Antibody Fv variants against a MarR family transcriptional regulator

The target is a transcriptional regulator of the MarR family, a group of DNA-binding proteins with a winged helix fold. The sequence here may cover only one domain of it.

Target sequence: MSENKKYKRVSFEDQISLLLFACYATDPFSIADVREAVFDYHRSTVYSLLNEHVKSGFLERVEGTRYKATQYAKDIMNVKGELVA

Starting Fv: VH: EVQLVESGGGLVQPGGSLRLSCAASGFTLSSYSMNWVRQAPGKGLEWVGEINNVSDFPTTHYAESVKGRFTISRDDSKNSLYLQMNSLKTEDTAVYYCARLYLYEDDPDKLQPYIDPWGQGTTVTVSS VL: DIVMTQTPLSLSVTPGQPASISCKSSQSLLIFEGISALNWVLQKPGQSPQRLIYEASKRFSGVPDRFSGSGSGTDFTLKISRVEAEDVGVYYCMQQGLFPTFGQGTKLEIK

Backbone model:
């Protein structure tokens, strides 16, 4: 929650963190879920990032306010199922 | 104080090329997603393309009608956005606007990004 | 692409009378509970588009309170309670969820 995230673009590392979160999520997720679990960028920034991933084919919208990873994203990130911690 | 000014429009033959410029003042252009929108004479608004800045690795996206012919770029040192238009067709005749996608990062009451400001427009005429 | 459909495409109104413009999107524009990412813009004759309404119902600063937006999800309405001469122009609904798309525009004229 640094001041840098308030004034800066989403970093490459944070983008990857979001994609990993999405690929391992078992249920469709919301902007609030991302802000709680991954990073706390402003809601409009998270909205823009999620939509950029939809444009790029990594995510799809579910029921207007939720998202899930596409099979394409899971294939690219080499995610074949649930991870065992 | 926040302003966008387009330039570079003119008359060009079909198959020709033209480069439009958009100079931003009052804000850092590379901090925002930027859009090109056009309006053919007597017609409505049509989105042309964007350069997205939500991440460190910005991407571009284009309308199907211009994909492969138009290229959006920016020059951070000049605080300017460009639209390179190649293989121009008569149906590309329009007023071209650049427009900023604004994010309300410091206003907790505003949740949606929206387009503001719009430039004044520059006219491109593609005619034999 | 999300298709934005406006009705009517043309509207002729006696000054002082109300006007109503409908906009329907091909997909839901909800981004949060109760928040739809729908803008209205006005293009006055000879001018570039100018902002009017955001989040379906919220006026930008400087927009007269005779303009009101309503609707959610896929169905939206812009109302002008008492049309004035300076309100002439073309009204567009638009969304920028994925790629910006615009309605066809509604030309408002004074009769």
């Amino acid at each position: 929650m640094s001041e840098n995230k308030k004034y800066k673009r989403v970093s490459f590392e944070d983008q990857i963190s979001l994609l990993l979160f999405a690929c391992y999520a078992t249920d469709p997720f919301s902007i609030a879920d991302v802000r709680e679990a991954v990073f706390d960028y402003h809601r409009s920034t998270v909205y823009s990032l999620l939509n950029e991933h939809v444009k790029s084919g990594f995510l799809e919208r579910v029921e207007g306010t939720r998202y899930k990873a596409t099979q394409y994203a899971k294939d690219i990130m080499n995610v074949k199922g649930e991870l065992v911690a | 104080e926040v302003q966008l000014v387009e330039s570079g429009g003119g008359l060009v033959q079909p198959g020709g090329s033209l480069r439009l410029s958009c100079a931003a003042s009052g804000f850092t252009l590379s901090s925002y997603s930027m859009n090109w929108v056009r309006q053919a004479p007597g017609k409505g608004l049509e989105w042309v393309g964007e350069i997205n800045n939500v991440s460190d690795f910005p991407t571009t996206h284009y309308a199907e009608s211009v994909k492969g012919r138009f290229t959006i770029s920016r020059d951070d040192s000049k605080n300017s956005l460009y639209l390179q238009m190649n293989s121009l067709k008569t149906e590309d005749t329009a007023v071209y606007y650049c427009a900023r996608l604004y994010l309300y990062e410091d206003d907790p009451d505003k949740l949606q990004p929206y387009i503001d400001p719009w430039g004044q427009g520059t006219t491109v005429t593609v005619s034999s | 692409d999300i298709v934005m459909t406006q009705t009517p495409l043309s509207l002729s109104v006696t000054p002082g009378q109300p006007a109503s413009i409908s906009c329907k999107s091909s997909q839901s524009l909800l981004i949060f509970e109760g928040i739809s990412a729908l803008n209205w813009v006005l293009q006055k004759p000879g001018q570039s588009p100018q902002r009017l309404i955001y989040e379906a119902s919220k006026r930008f600063s400087g927009v007269p309170d005779r303009f009101s937006g309503s609707g959610s999800g896929t169905d939206f309405t812009l109302k002008i309670s008492r049309v004035e001469a300076e309100d002439v122009g073309v009204y567009y609904c638009m969304q920028q969820g994925l790629f910006p798309t615009f309605g066809q525009g509604t030309k408002l004229e004074i009769k």

The site is largely helical, centered on the stretch from Arg43 to Ser56, which includes Tyr47, Asn51, Glu52 and Lys55. Loops contribute Tyr7, Arg9, Val10 and His42. Antibody residues are always marked VH or VL, and unmarked residues belong to the target. Numbering is sequential along each chain and follows no antibody scheme. All structures and binding outcomes here are computed predictions, not measurements.

Each trial makes one mutation in the current lead, which at first is the starting Fv.

1. Relative to the current lead, VH P113A seems to leave predicted complex formation unaffected. The proline, in CDR-H3, rests against Tyr47, while alanine makes no lasting contact. VH Leu111 also leaves Arg43, which instead forms a salt bridge with VH Glu105. That pairing may offset the lost packing. The proline is kept.

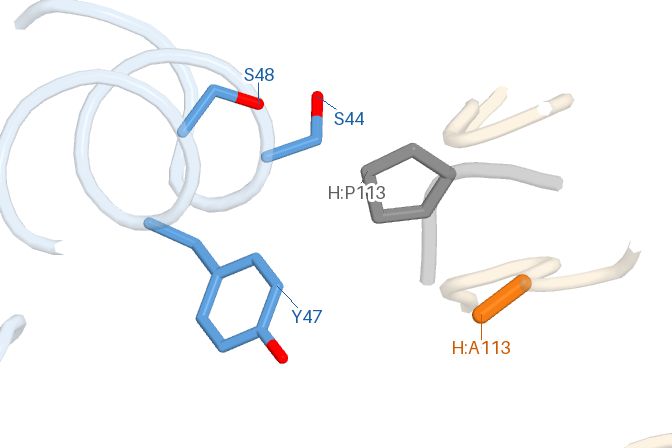
VH P113A beside Ser44, Tyr47 and Ser48, with the old side chain gray, the new one orange and target residues blue. In every panel, a dashed line is a polar contact in that particular model; the description keeps to bonds found in a majority of the models.

2. For VH S30G, the model expects binding to hold. This CDR-H1 position hydrogen bonds to Arg9 through its backbone, which glycine can do as well as serine. VH Ser31 also meets Lys6 and VH Leu103 meets Tyr7, without evident benefit, so the lead is unchanged.

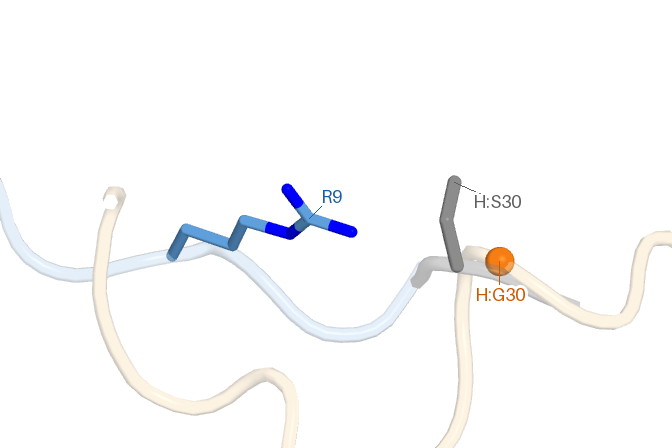
VH S30G, shown with Arg9.

3. Think of VH F57Y as a neutral mutation for predicted binding. Neither ring makes steady contact with the target from this CDR-H2 position, so the added hydroxyl apparently has no partner there. Phenylalanine stays.

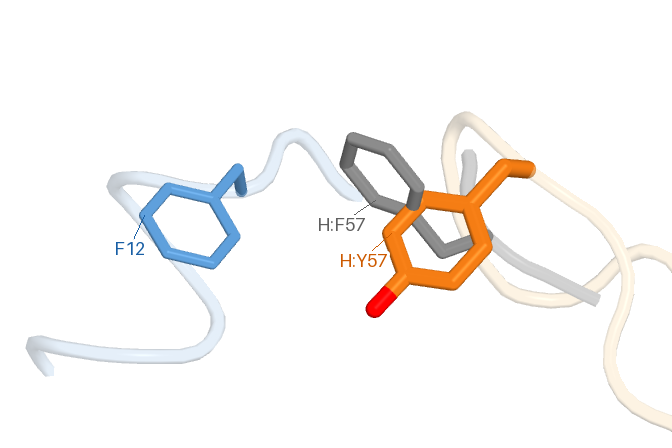
VH F57Y, shown with Phe12.

4. Compared with the current lead, VL F32N appears to make little difference to modelled complex formation. In CDR-L1, phenylalanine lies against the target's Ile31 and Arg43, and asparagine holds neither. The pose shifts: VH Asn53 hydrogen bonds to Ser48, VL Ile31 reaches Gly64, and VL Leu98 loses its backbone hydrogen bond to Lys55. The ring seems dispensable, although the rearrangement could mask a cost. The mutation is not carried forward.

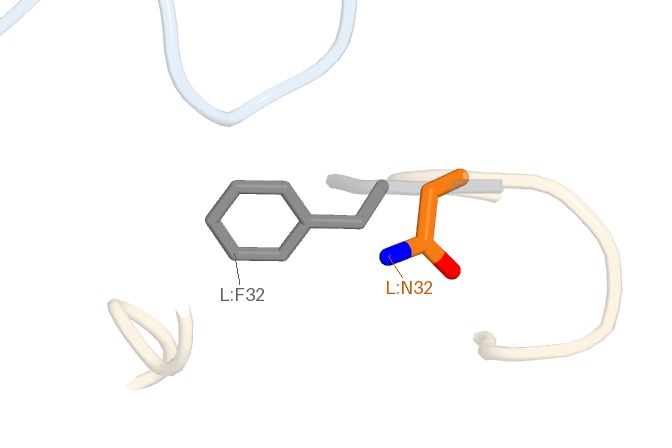
VL F32N, with the earlier binder superimposed on the new pose.

5. For VL F99P, the model expects binding to fall. The CDR-L3 phenylalanine lies against Lys55, whose long hydrocarbon stem suits an aromatic neighbor, and proline gives up that contact. As the pose shifts, the hydrogen bonds from VL Leu98 to Lys55 and from VH Thr59 to Glu52 break, and VH Leu103 leaves Ser44. New contacts from VH Asn53 to Thr45 and VH Leu101 to Tyr47 do not compensate. Proline also restricts the backbone, so loop shape may matter as much as the missing ring. The lead keeps phenylalanine.

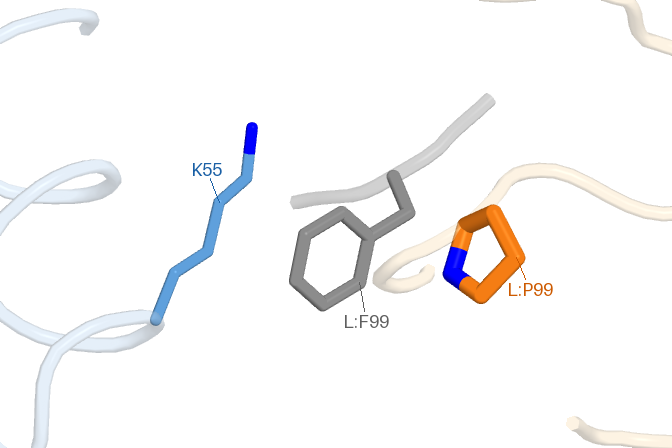
VL F99P, shown with Lys55.

6. VH S30Y counts as neutral for predicted binding. Tyrosine keeps the backbone hydrogen bond to Arg9 and adds packing against it. With glycine, serine and tyrosine all faring alike, side-chain size seems unimportant here, and serine remains.

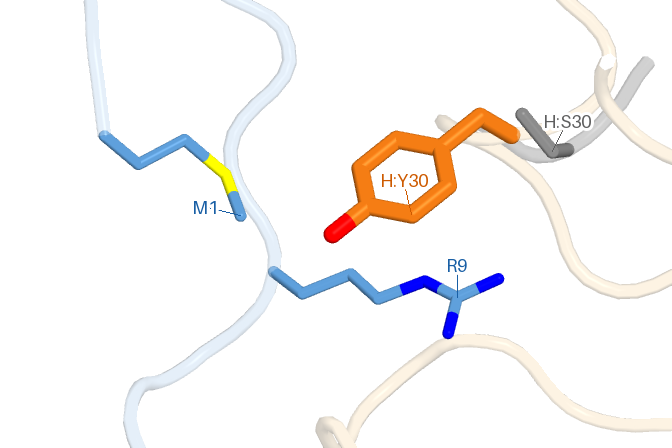
VH S30Y, shown with Met1 and Arg9.

7. Relative to the current lead, VH S55N seems neither to favor nor to disfavor predicted complex formation. The CDR-H2 serine only grazes Arg9, Val10 and Gln15, while asparagine makes a backbone hydrogen bond to Arg9. Such a bond may simply replace one to water, for little net gain. Serine is retained.

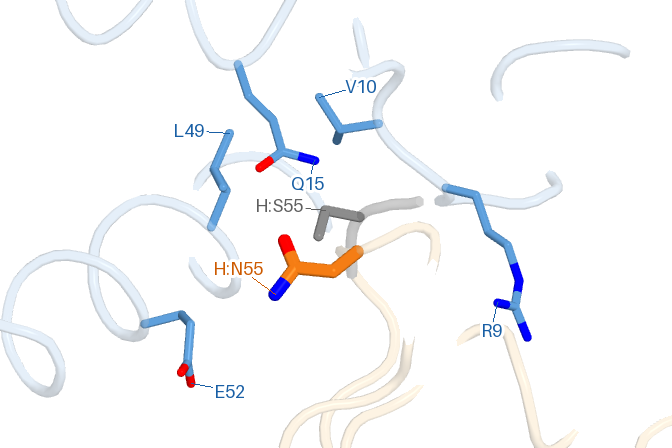
VH S55N, shown with Arg9, Val10, Gln15, Leu49 and Glu52.

8. For VH Y104S, the model expects binding to stay level. The backbone hydrogen bond from this CDR-H3 position to His42 disappears, and serine finds no stable partner. In a shifted pose, VH Ser31 and VH Tyr32 meet His42, with VH Tyr32 also reaching Ser44. These contacts may make up for further losses: the bond from VH Thr59 to Glu52 and the packing of VL Phe99 against Lys55. The lead stands.

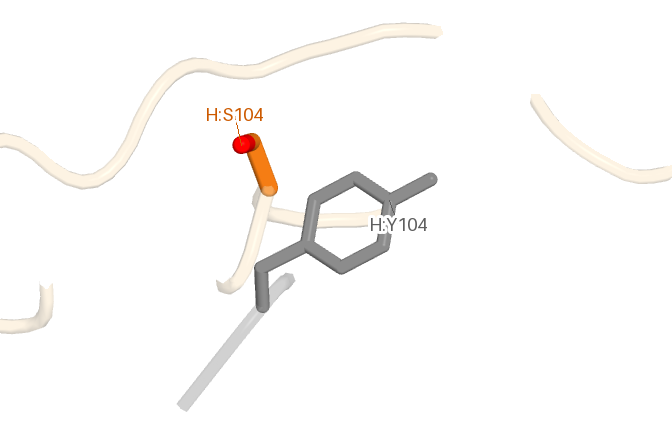
VH Y104S, with the earlier binder overlaid on the new pose.

9. Think of VH D56N as neutral for computed binding. The CDR-H2 aspartate sits at the fringe of Arg9 and its neighbors, whereas asparagine settles against that arginine. The aspartate has no steady salt bridge to lose, which may be why removing its charge costs nothing. The mutation is set aside.

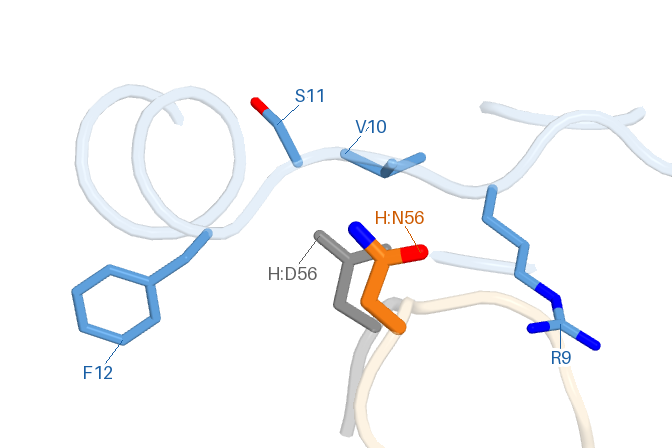
VH D56N, shown with Arg9, Val10, Ser11 and Phe12.

10. Relative to the current lead, VL F32E seems to favor predicted complex formation. The ring's packing against the target's Ile31 and Arg43 gives way to a salt bridge with Arg43, and VH Leu103 gains contact with Tyr7. Since asparagine at this position is neutral, the gain probably comes from placing a negative charge within reach of the arginine, not merely from removing the ring. This variant becomes the current lead.

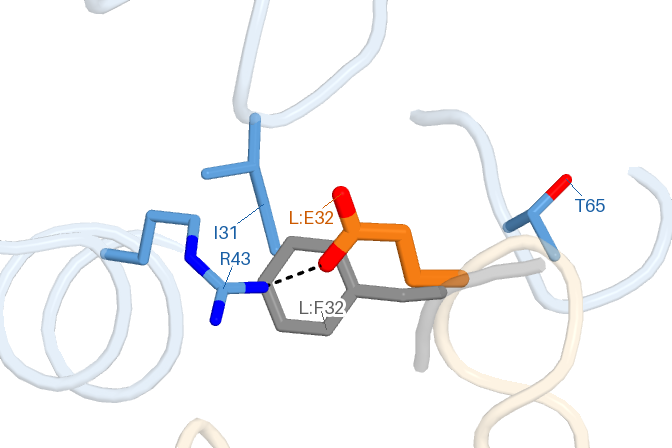
VL F32E, shown with the target's Ile31, Arg43 and Thr65.

11. For VH S55T, binding is expected to hold. Where serine makes only glancing contact, threonine leans on Arg9 and forms a backbone-to-backbone hydrogen bond with Val10. As with asparagine, closer contact with this target loop brings no clear reward, and the lead keeps serine.

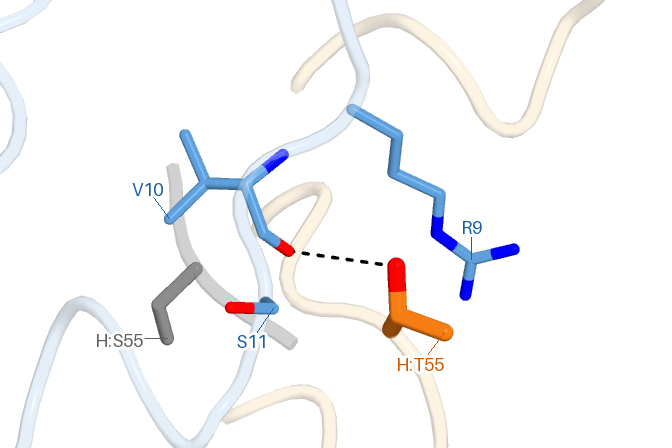
VH S55T near Arg9, Val10 and Ser11, with the earlier binder superimposed on the new pose.

12. Treat VH T59K as a neutral mutation for predicted binding. The CDR-H2 threonine hydrogen bonds to Glu52. Lysine offers the complementary charge, yet it only lies against the glutamate without forming a salt bridge, and VH Asn53 loses a hydrogen bond to Arg9. Opposite charges need suitable geometry to pair. Threonine stays.

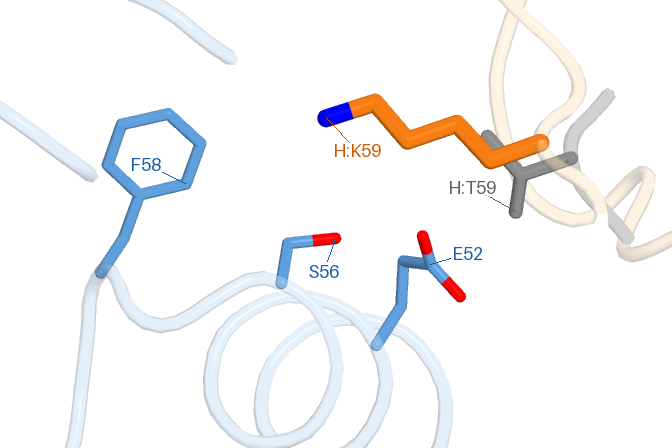
VH T59K, shown with Glu52, Ser56 and Phe58.

13. Against the current lead, VH D109Y seems to disfavor modelled complex formation. The CDR-H3 aspartate only brushes Arg43, while tyrosine touches Ala32 and hydrogen bonds to Glu36. The pose shifts, and although VH Thr59 gains packing against Glu52, VH Leu103 leaves Tyr7 and the hydrogen bonds from VH Asn53 to Arg9 and the VH Asp107 backbone to His42 are lost. The bulky ring may displace the binder, and losing a negative charge near Arg43 may add to the cost. Aspartate is retained.

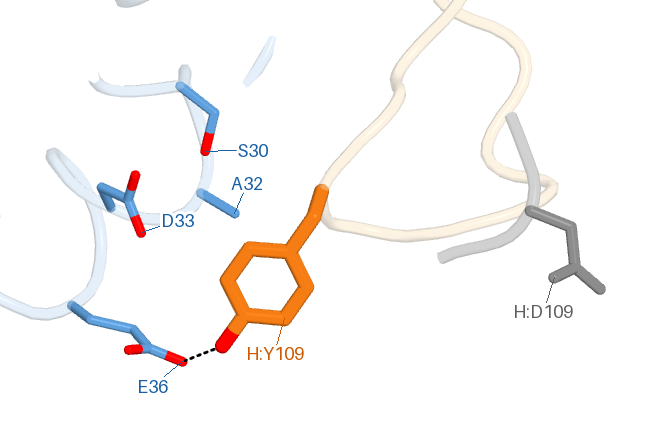
VH D109Y near the target's Ser30, Ala32, Asp33 and Glu36, with the earlier binder overlaid on the new pose.

14. For VH L103K, the model expects little change in binding. The CDR-H3 leucine sits against Tyr7 and Ser44, while lysine hydrogen bonds to Thr45. The backbones of VH Asp56 and Val10 also form a hydrogen bond. Packing appears to be traded evenly for polar contact, and leucine stays.

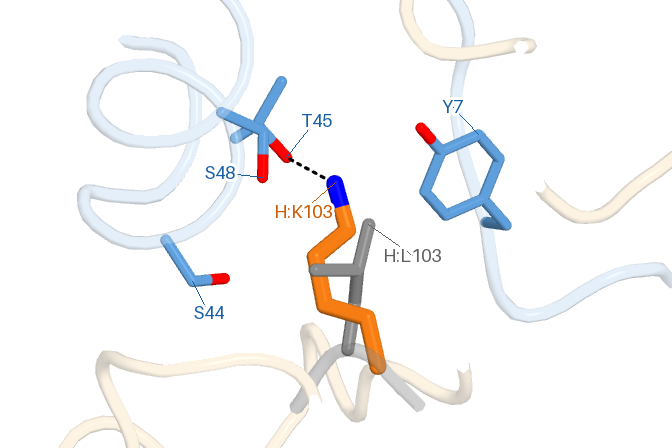
VH L103K, shown with Tyr7, Ser44, Thr45 and Ser48.

15. Think of VL Q96L as an upgrade to predicted binding. Direct contacts do not explain it, since the CDR-L3 glutamine has no steady target partner and leucine only skims Tyr47. Elsewhere, packing develops between VH Glu50 and Lys55, VH Thr59 and Glu52, and VH Leu103 and Tyr47. Meanwhile VH Asn52 leaves Glu52, and VH Asp107 and VH Pro108 lose backbone hydrogen bonds to His42 and Arg43, respectively. The nonpolar side chain may act indirectly, by changing how neighboring loops sit. It joins VL F32E in the current lead.

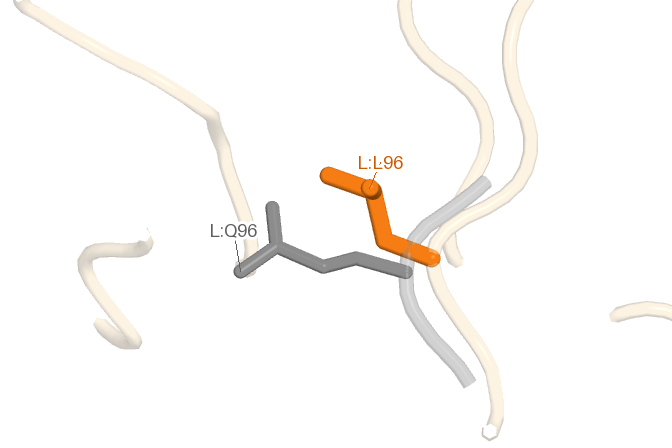
A close view of VL Q96L.

16. Relative to the current lead, VL F99W seems to leave predicted complex formation unaffected. Tryptophan rests against Lys55 just as phenylalanine does. Either aromatic residue apparently serves where proline does not, but the larger ring adds nothing evident, so phenylalanine remains.

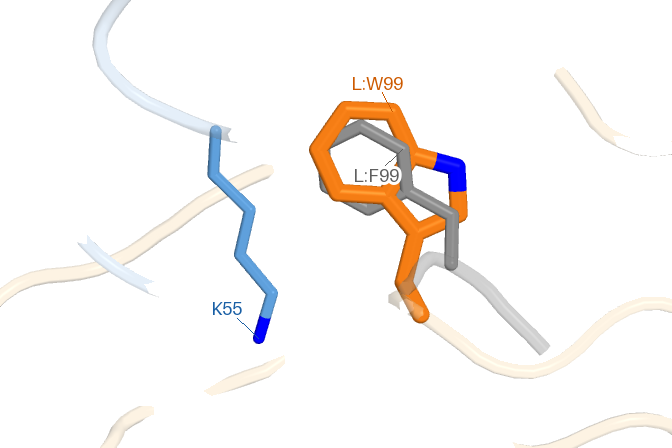
VL F99W, shown with Lys55.

The best design of the series carries VL F32E and VL Q96L. Its predicted binding is far better than that of the starting Fv, and its interface is modelled with moderate confidence.

Final Fv: VH: EVQLVESGGGLVQPGGSLRLSCAASGFTLSSYSMNWVRQAPGKGLEWVGEINNVSDFPTTHYAESVKGRFTISRDDSKNSLYLQMNSLKTEDTAVYYCARLYLYEDDPDKLQPYIDPWGQGTTVTVSS VL: DIVMTQTPLSLSVTPGQPASISCKSSQSLLIEEGISALNWVLQKPGQSPQRLIYEASKRFSGVPDRFSGSGSGTDFTLKISRVEAEDVGVYYCMQLGLFPTFGQGTKLEIK

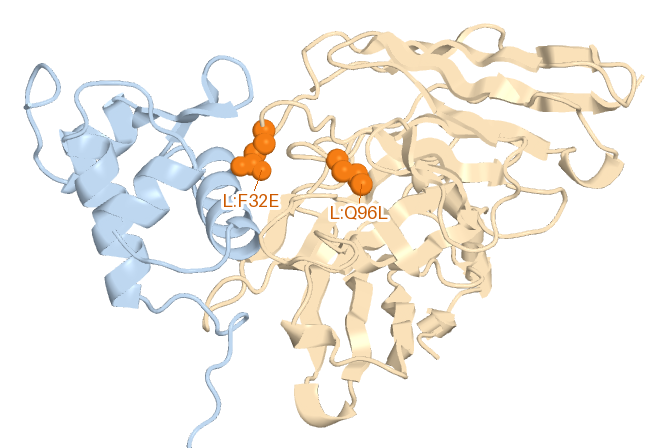
The whole final complex, with the target pale blue, the binder pale orange and side chains that differ from the start as orange spheres.

The predictions most clearly favor glutamate at VL 32, paired with Arg43, and leucine at VL 96, where the benefit seems indirect. They also favor keeping an aromatic residue at VL 99 against Lys55, and aspartate at VH 109, which in the final model forms a salt bridge with Arg35 and hydrogen bonds to His42 and the Arg43 backbone.

Around these, the final model places nonpolar VH Leu103, VH Leu111 and VL Ile31 against Tyr47, with VH Val54 and VL Leu98 farther along the helix. VH Glu50 pairs with Lys55, while VH Thr59 and VH His61 hydrogen bond to Glu52. Most of these positions are not varied, so their preferences are less certain, and VH 59 and VH 103 both tolerate lysine.

Extra contact with the Arg9 loop from VH 30, 55 or 56 brings no clear predicted gain. The substitutions to avoid are proline at VL 99 and tyrosine at VH 109, each of which shifts the pose and weakens predicted binding.